# Substitutions in a minibinder against a bacterial bAvd-like domain-containing protein

The target was a bAvd-like domain-containing protein from bacteria.

Target sequence: MAQYNHLPIFQLTYQLTLEIHRATHQFPREYKYTLGQKLKEIVFDVLDMIVEANSSEVKTEILEEARLKLERLRIHLRLANDLEILGLKRYEAFNRTLEEISKQLSGWLEWSKKKSG

Starting binder sequence: HEEEDEEEIEEALEKMESQMENIIDMLADDFEEKEKKKMRKFLKKWIKKVRKEAKKSKGKSLDERQKILMKMFAKFFKEAKKLDKKLQAEQAQ

Computed backbone of the complex, before any changes:
Amino acid sequence: MAQYNHLPIFQLTYQLTLEIHRATHQFPREYKYTLGQKLKEIVFDVLDMIVEANSSEVKTEILEEARLKLERLRIHLRLANDLEILGLKRYEAFNRTLEEISKQLSGWLEWSKKKSG
Amino acid sequence: HEEEDEEEIEEALEKMESQMENIIDMLADDFEEKEKKKMRKFLKKWIKKVRKEAKKSKGKSLDERQKILMKMFAKFFKEAKKLDKKLQAEQAQ
């Protein structure tokens, strides 16, 4: 049953989206509209792709693109932590959530490939 | 059990509407009051759309009705993303 509200990956990504927007509100001005804006754009794109994949018959390309975007998000979050504008505890929590989303993307992608056979 | 289906659909609608509101509030936070008004008007329009489609879907299976809601949420997302980019471009001018 592919309800969007019952997909663990949707719930994880939805919560991550809100949390990243909250975190970027606290960024110093010189980073808020550069790195902060990039973080918000990437995570919102991932969420959009997950919602699109759930409502689409052909999911493989969307899910592969979402996985790439998720990796870019991870890199930008690491940069924010290296610059000391995102604290270690928050960075580690985000990273754990990203790992779980990545695992579920991989499982969904595997399922999608088998379904097309 | 038709009554159980209506309870499930109402619960899904309430959750979807809360998520739509949170997304719009999140996006609107980056804008001034004029753009915030546009985003809130967009949200109210979409809440009405979703409720109308849920009512029209009565008589279909629970699975079919939930798929309808999922497609509407996906459409809402695409349109919200377009509105956000449009308003960001206008603000940068």

All structures and outcomes below were predicted by computation, and none was measured in an experiment.

## 1. D29Q

With D29Q, the predicted association of the binder with the target seemed to hold. In binder helix 1, D29 had hydrogen-bonded to target H25 and packed against it. Glutamine kept the packing without the bond, suggesting that neither the bond nor the charge was essential. The starting design remained the running best.

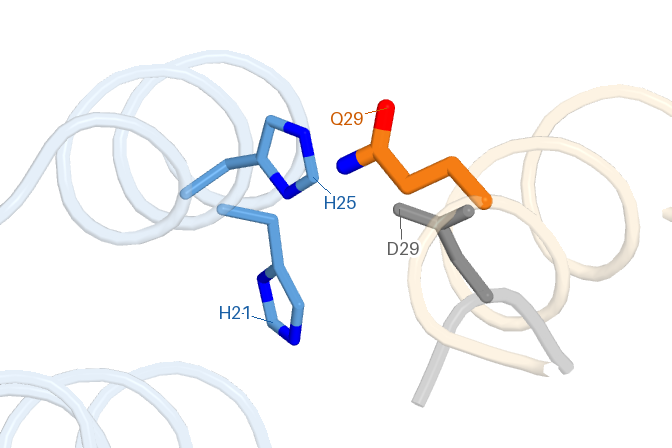
D29Q beside target H21 and H25, with the old side chain in gray, the new one in orange and target residues in blue. These views use one predicted model apiece and draw its polar contacts as dashes; the text counts only contacts that most of the models share.

## 2. Q88H

The call for Q88H was that predicted binding stayed flat. Both glutamine and histidine only grazed target Q37 from this position in binder helix 3, so there was probably little interaction to lose. The substitution was not kept.

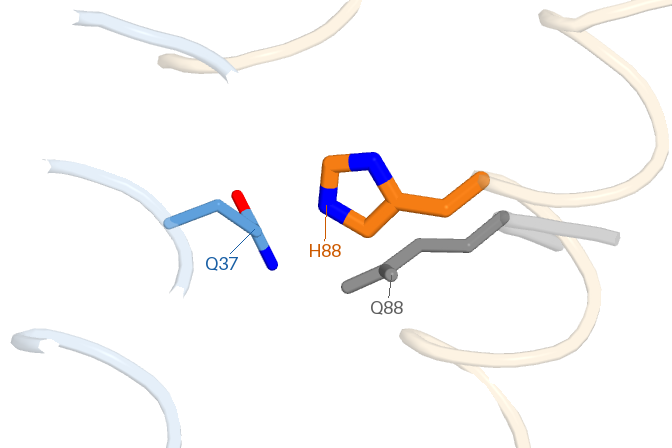
Q88H with target Q37.

## 3. H1S

When H1S was introduced, binding was predicted to stay about the same. Neither residue made a lasting contact with the target from the binder's N-terminal loop. Elsewhere, binder Q66 came to pack against target M1, with no evident benefit. The running best was unchanged.

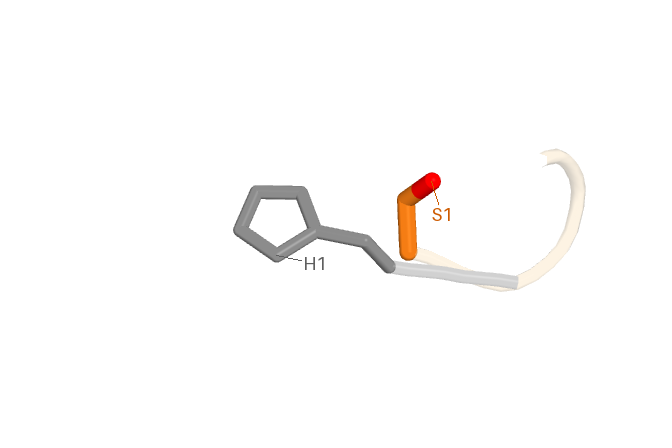
H1S, with the old binder laid onto the new pose and no target residue near enough to draw.

## 4. M16Y and D30Y

For M16Y with D30Y, the verdict was far weaker predicted binding. In binder helix 1, M16 had packed against target Y4, and D30 had formed a salt bridge with target K40. The mutant could not be placed reliably on the target and was discarded. Crowding at 16 or the missing charge at 30 could have been responsible, but the pair did not separate these effects.

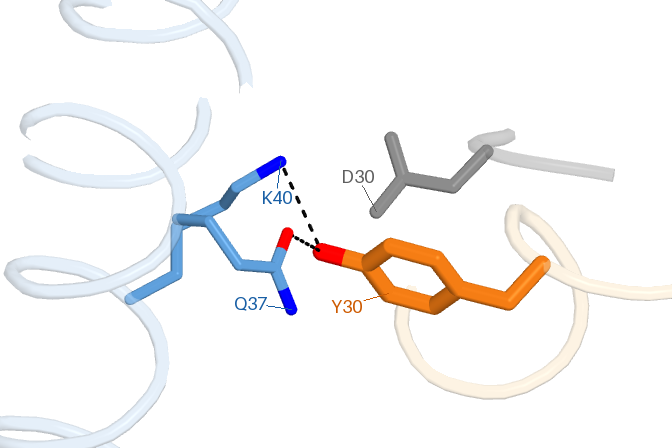
D30Y with target Q37 and K40.

## 5. I23N

With I23N, the modelled association deteriorated sharply. I23, in binder helix 1, had rested against the aromatic rings of target Y14 and F44, and the mutant had no dependable binding arrangement. Burying a polar amide costs its hydrogen bonds to water, which probably made asparagine a poor match for this nonpolar patch. I23 was retained.

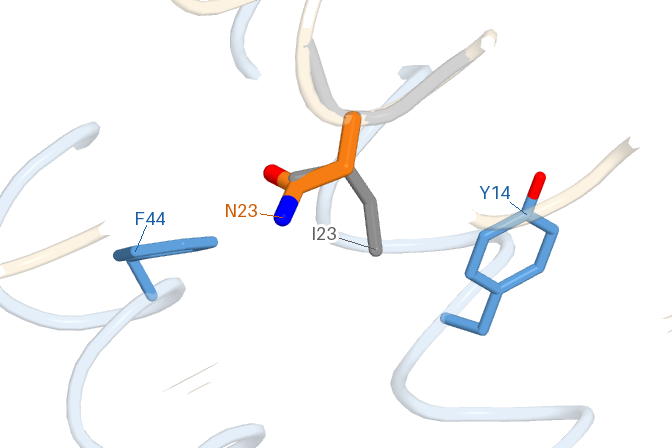
I23N with target Y14 and F44, the mutant laid onto the earlier design's pose.

## 6. K78E

For K78E, predicted binding was down by a large margin. From binder helix 3, K78 had formed salt bridges with target D48 and E52 and also packed against E52. The mutant's position on the target was uncertain, plausibly because glutamate replaced attraction to these acids with repulsion. It was set aside.

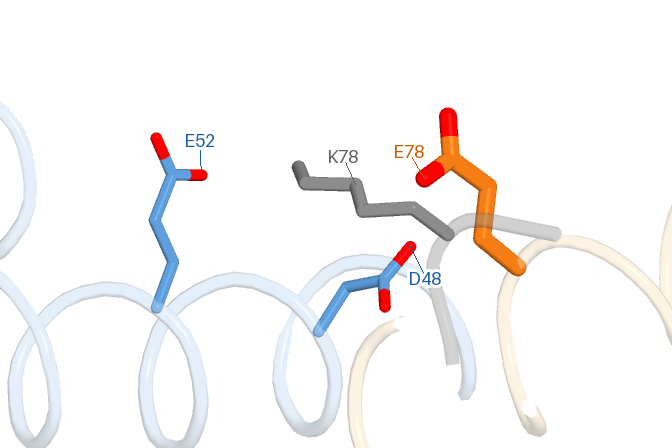
K78E with target D48 and E52.

## 7. D29G and A74P

Once D29G and A74P were introduced, binding was expected to weaken greatly. Binder D29 had engaged target H25, while A74, in helix 3, had lightly touched target V51 and S55. No reliable complex emerged, and neither substitution was kept. Glycine makes a helix more flexible and proline interrupts its backbone hydrogen bonding, so either could have disturbed the binding face. The tolerance of D29Q argued against the lost H25 hydrogen bond as the sole cause.

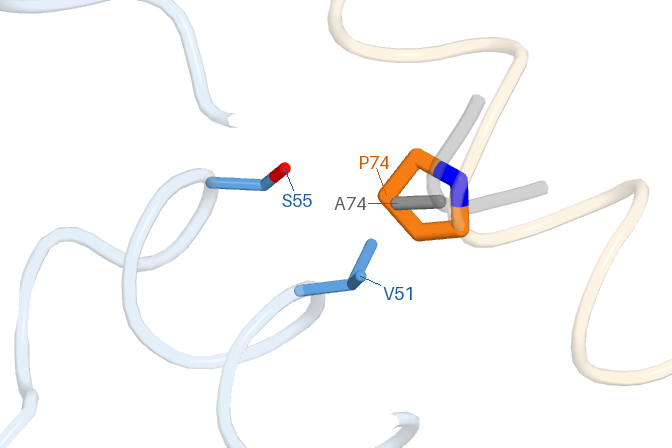
A74P with target V51 and S55.

## 8. Q19L and K78F

The verdict on Q19L with K78F was much poorer predicted binding. Q19, in binder helix 1, had hydrogen-bonded to target Y4 and N5 and packed against F10 and Y14. Leucine could not supply those side-chain bonds, nor could phenylalanine replace the salt bridges of binder K78. The mutant lacked a trustworthy placement and was dropped, with each substitution's share unresolved.

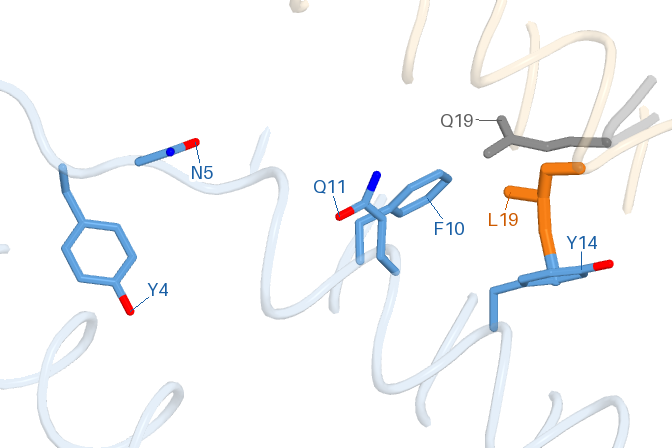
Q19L with target Y4, N5, F10, Q11 and Y14.

## 9. M70Y and A74M

With M70Y and A74M, the computed association deteriorated. In binder helix 3, M70 had packed against target Y4, and A74 had brushed target V51 and S55. Enlarging side chains one helical turn apart may have overfilled the space, although the modelled complex was too uncertain to show this or to implicate either one. The pair was not kept.

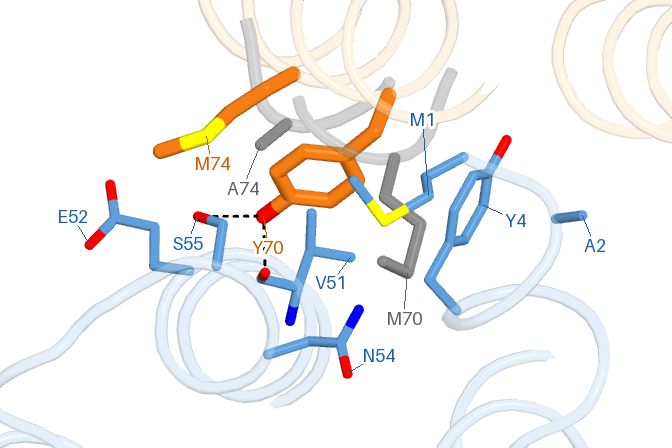
M70Y and A74M with target residues including Y4, V51, N54 and S55.

## 10. K78Y

The call for K78Y was that predicted binding fell. Tyrosine made no persistent contact with the target, whereas lysine had paired with target D48 and E52. Together with the larger loss for K78E, this suggested that the site favored a positive charge, and that reversing it cost more than removing it. K78 stayed in place.

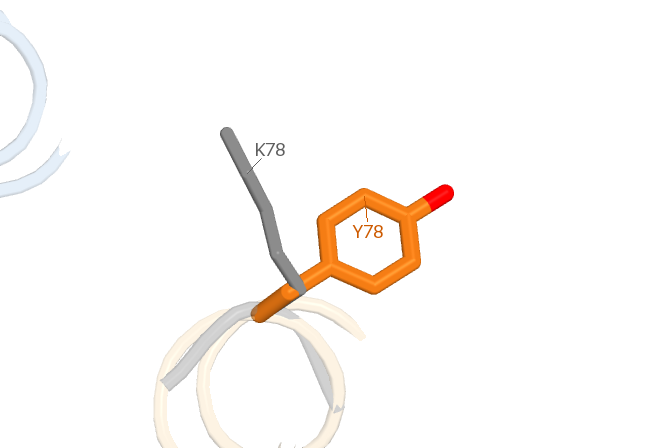
K78Y, with the old binder laid onto the new pose and no target residue within drawing range.

## 11. L27G and F73A

When L27G and F73A were introduced, binding was predicted to weaken severely. L27, in binder helix 1, had packed against target F44, and F73, in helix 3, against target Y4, F10 and V51. The mutant had no well-defined position on the target and was discarded. Both substitutions removed hydrophobic bulk and may have left gaps, but their effects could not be told apart.

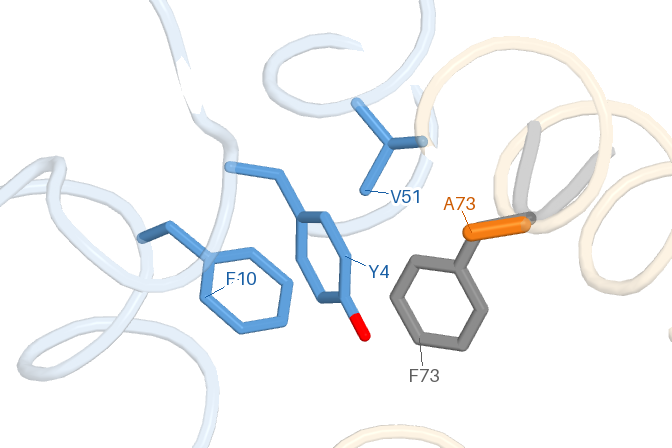
F73A with target Y4, F10 and V51, the mutant laid onto the earlier design's pose.

## 12. D30N

For D30N, the verdict was weaker predicted binding. The salt bridge from binder D30 to target K40 gave way to a glancing contact, and binder K78 also lost its bridge to target D48. Because asparagine is close to aspartate in size and shape, the result pointed to the negative charge as the useful feature. The starting design remained the running best.

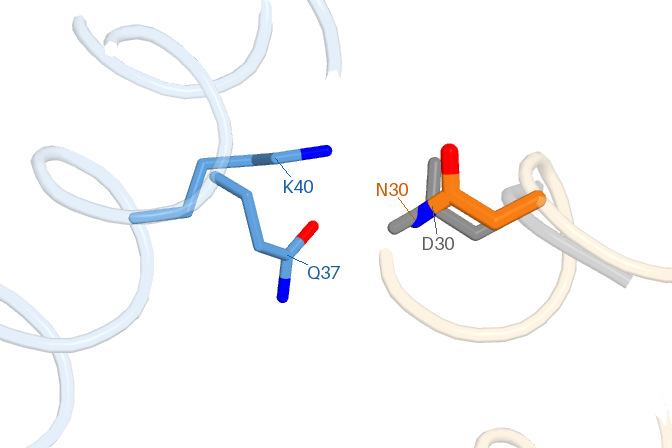
D30N with target Q37 and K40.

## 13. M70A

With M70A, the predicted association seemed to improve. Methionine had packed against target Y4, whereas alanine only skimmed target Q3, Y4, N54 and S55. Meanwhile, binder Q19 gained packing against Y4. The smaller side chain may have let this end of the target settle more comfortably against the binder, an inference compatible with the loss seen in the M70Y pair. This mutant became the running best.

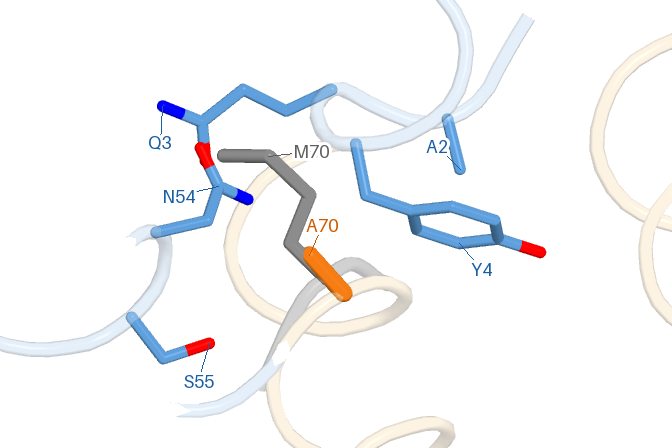
M70A with target A2, Q3, Y4, N54 and S55.

## 14. K15S and M16F

For K15S with M16F, predicted binding was down from the running best. In binder helix 1, K15 had grazed target N5 and M16 had packed against target Y4, but neither replacement stayed in contact. Binder Q19 also lost its hydrogen bonds to Y4 and N5 and its packing against Y4. The grip on the target's N-terminal segment thus appeared to loosen, though neither substitution could be singled out. Both were dropped.

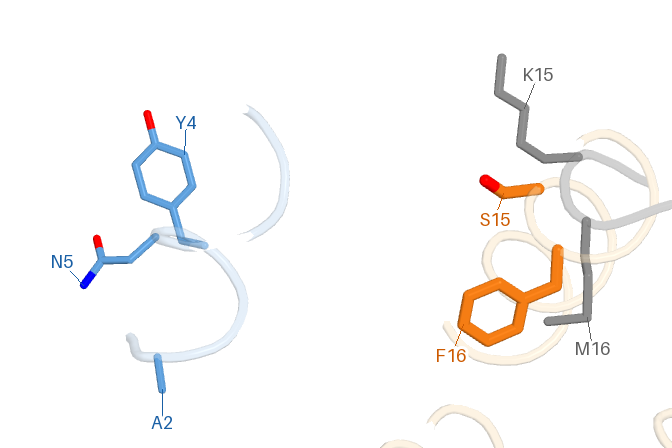
K15S and M16F with target A2, Y4 and N5.

## 15. K71R

When K71R was introduced, binding was expected to stay about the same. Like lysine, arginine offered a positive charge and made only marginal contact with target S55 from binder helix 3. Binder K78 gained packing against target E52 without a clear benefit. The M70A design remained the running best.

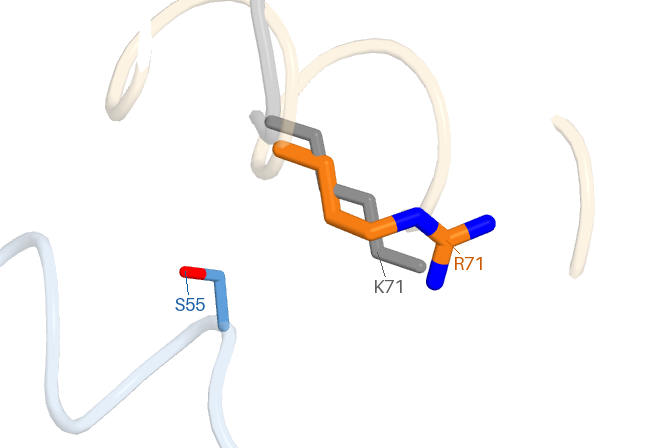
K71R with target S55.

## 16. K81F

The verdict on K81F was a large drop in predicted binding. K81, in binder helix 3, had packed against target F44 and formed salt bridges with D45 and D48. Phenylalanine preserved only the packing, and a new contact between binder Q66 and target M1 did not compensate. Lysine probably suited the site because its hydrocarbon stem could lie against the ring while its charged tip reached the acids. It was retained.

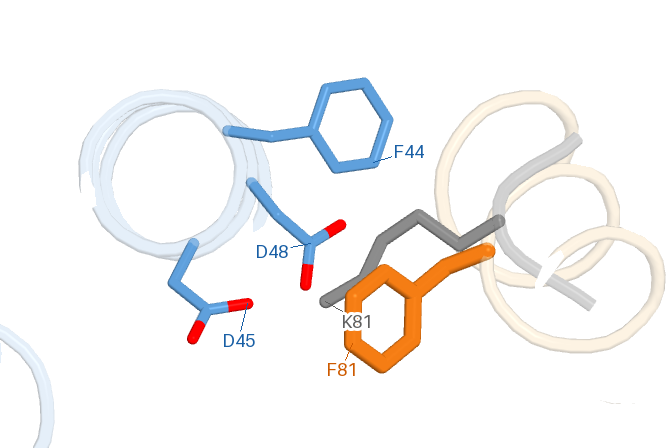
K81F with target F44, D45 and D48.

## 17. Q19Y

With Q19Y, the modelled association seemed to improve. Tyrosine gave up glutamine's hydrogen bonds to target Y4 and N5 and its packing against Y4. It kept the packing against target F10 and Y14 and formed a hydrogen bond with Q11. A broad ring bearing a hydroxyl plausibly suited this aromatic patch and its polar edge, a combination that the leucine tried earlier could not offer. The mutant, carrying M70A and Q19Y, became the running best.

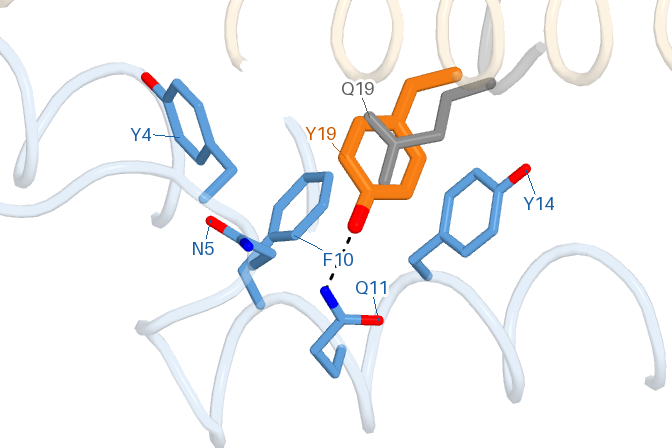
Q19Y with target Y4, N5, F10, Q11 and Y14.

## 18. Y19S and A70Y

The call for Y19S with A70Y was that predicted binding fell steeply. Binder Y19 had engaged target F10, Q11 and Y14, while A70 had just reached target N54 and S55. The mutant could not be positioned with confidence and was not kept. Serine removed the ring at 19 and tyrosine added bulk at 70, so lost packing, crowding or both could have explained the result.

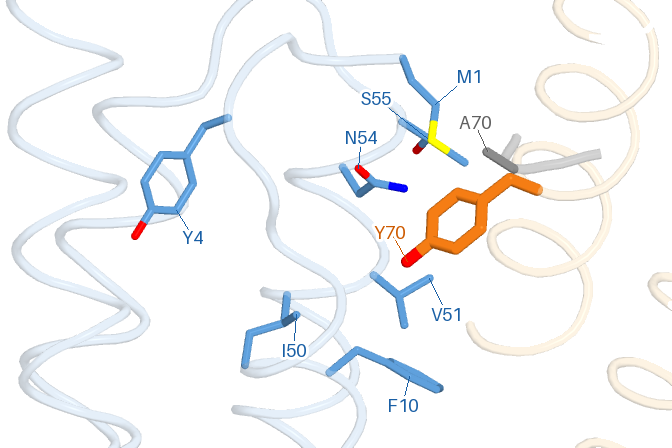
A70Y with target residues including Y4, F10, V51, N54 and S55.

## 19. Q66Y and F77M

When Q66Y and F77M were introduced into binder helix 3, binding was predicted to improve. Q66 had only brushed target M1 and Q3, whereas Y66 packed against A2 and Q3. M77 packed against target F44, L47, D48 and V51, as F77 had, and binder K78 gained packing against target E52. The added ring at 66 or methionine's flexibility at 77 may have improved the fit, but neither was tested alone. Both were carried forward.

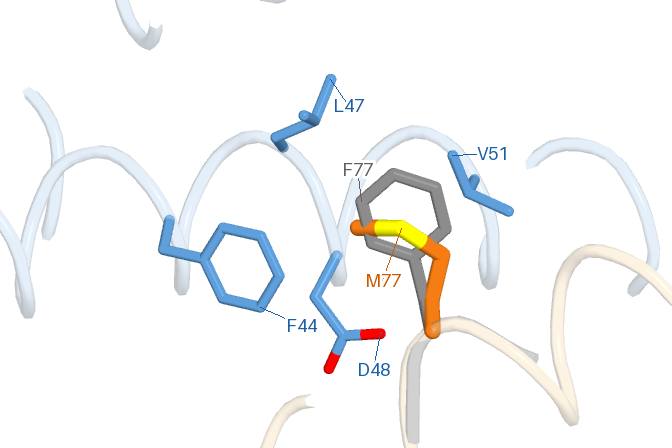
F77M with target F44, L47, D48 and V51.

## Final design and the target's preferences

The best design overall carried Q19Y, Q66Y, M70A and F77M. It gave a confidently modelled interface and was predicted to bind far better than the starting design.

Final binder sequence: HEEEDEEEIEEALEKMESYMENIIDMLADDFEEKEKKKMRKFLKKWIKKVRKEAKKSKGKSLDERYKILAKMFAKFMKEAKKLDKKLQAEQAQ

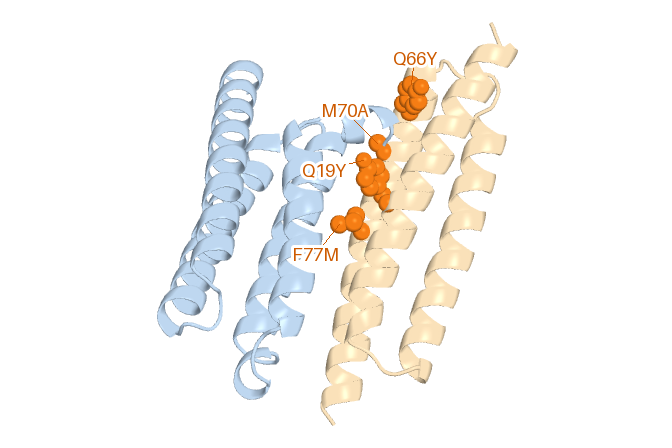
The whole final complex, with the target in pale blue, the binder in pale orange and side chains that differ from the start as orange spheres.

The predictions favored a hydrophobic center supplied by binder helices 1 and 3. Binder I23 lay against target Y14 and F44, and tyrosine at 19 combined packing on F10 and Y14 with a hydrogen bond to Q11. Binder M26, F73 and M77 extended the nonpolar contact, while A12, M16 and Y66 covered the target's N terminus, although none of these was tested individually. At binder position 70, small alanine was preferred to methionine.

Around this center, the predictions favored complementary charges: lysines at binder positions 78 and 81 facing target D45, D48 and E52, and aspartate at 30 facing target K40. Binder positions 1, 29, 71 and 88 tolerated the single substitutions tried, without gain.

The predictions argued against a polar residue at 23 and against removing the charge at 30, 78 or 81. On weaker evidence from paired substitutions, they also disfavored aromatic rings at 16 or 70, loss of hydrophobic bulk at 27 and 73, and glycine or proline within the binding helices.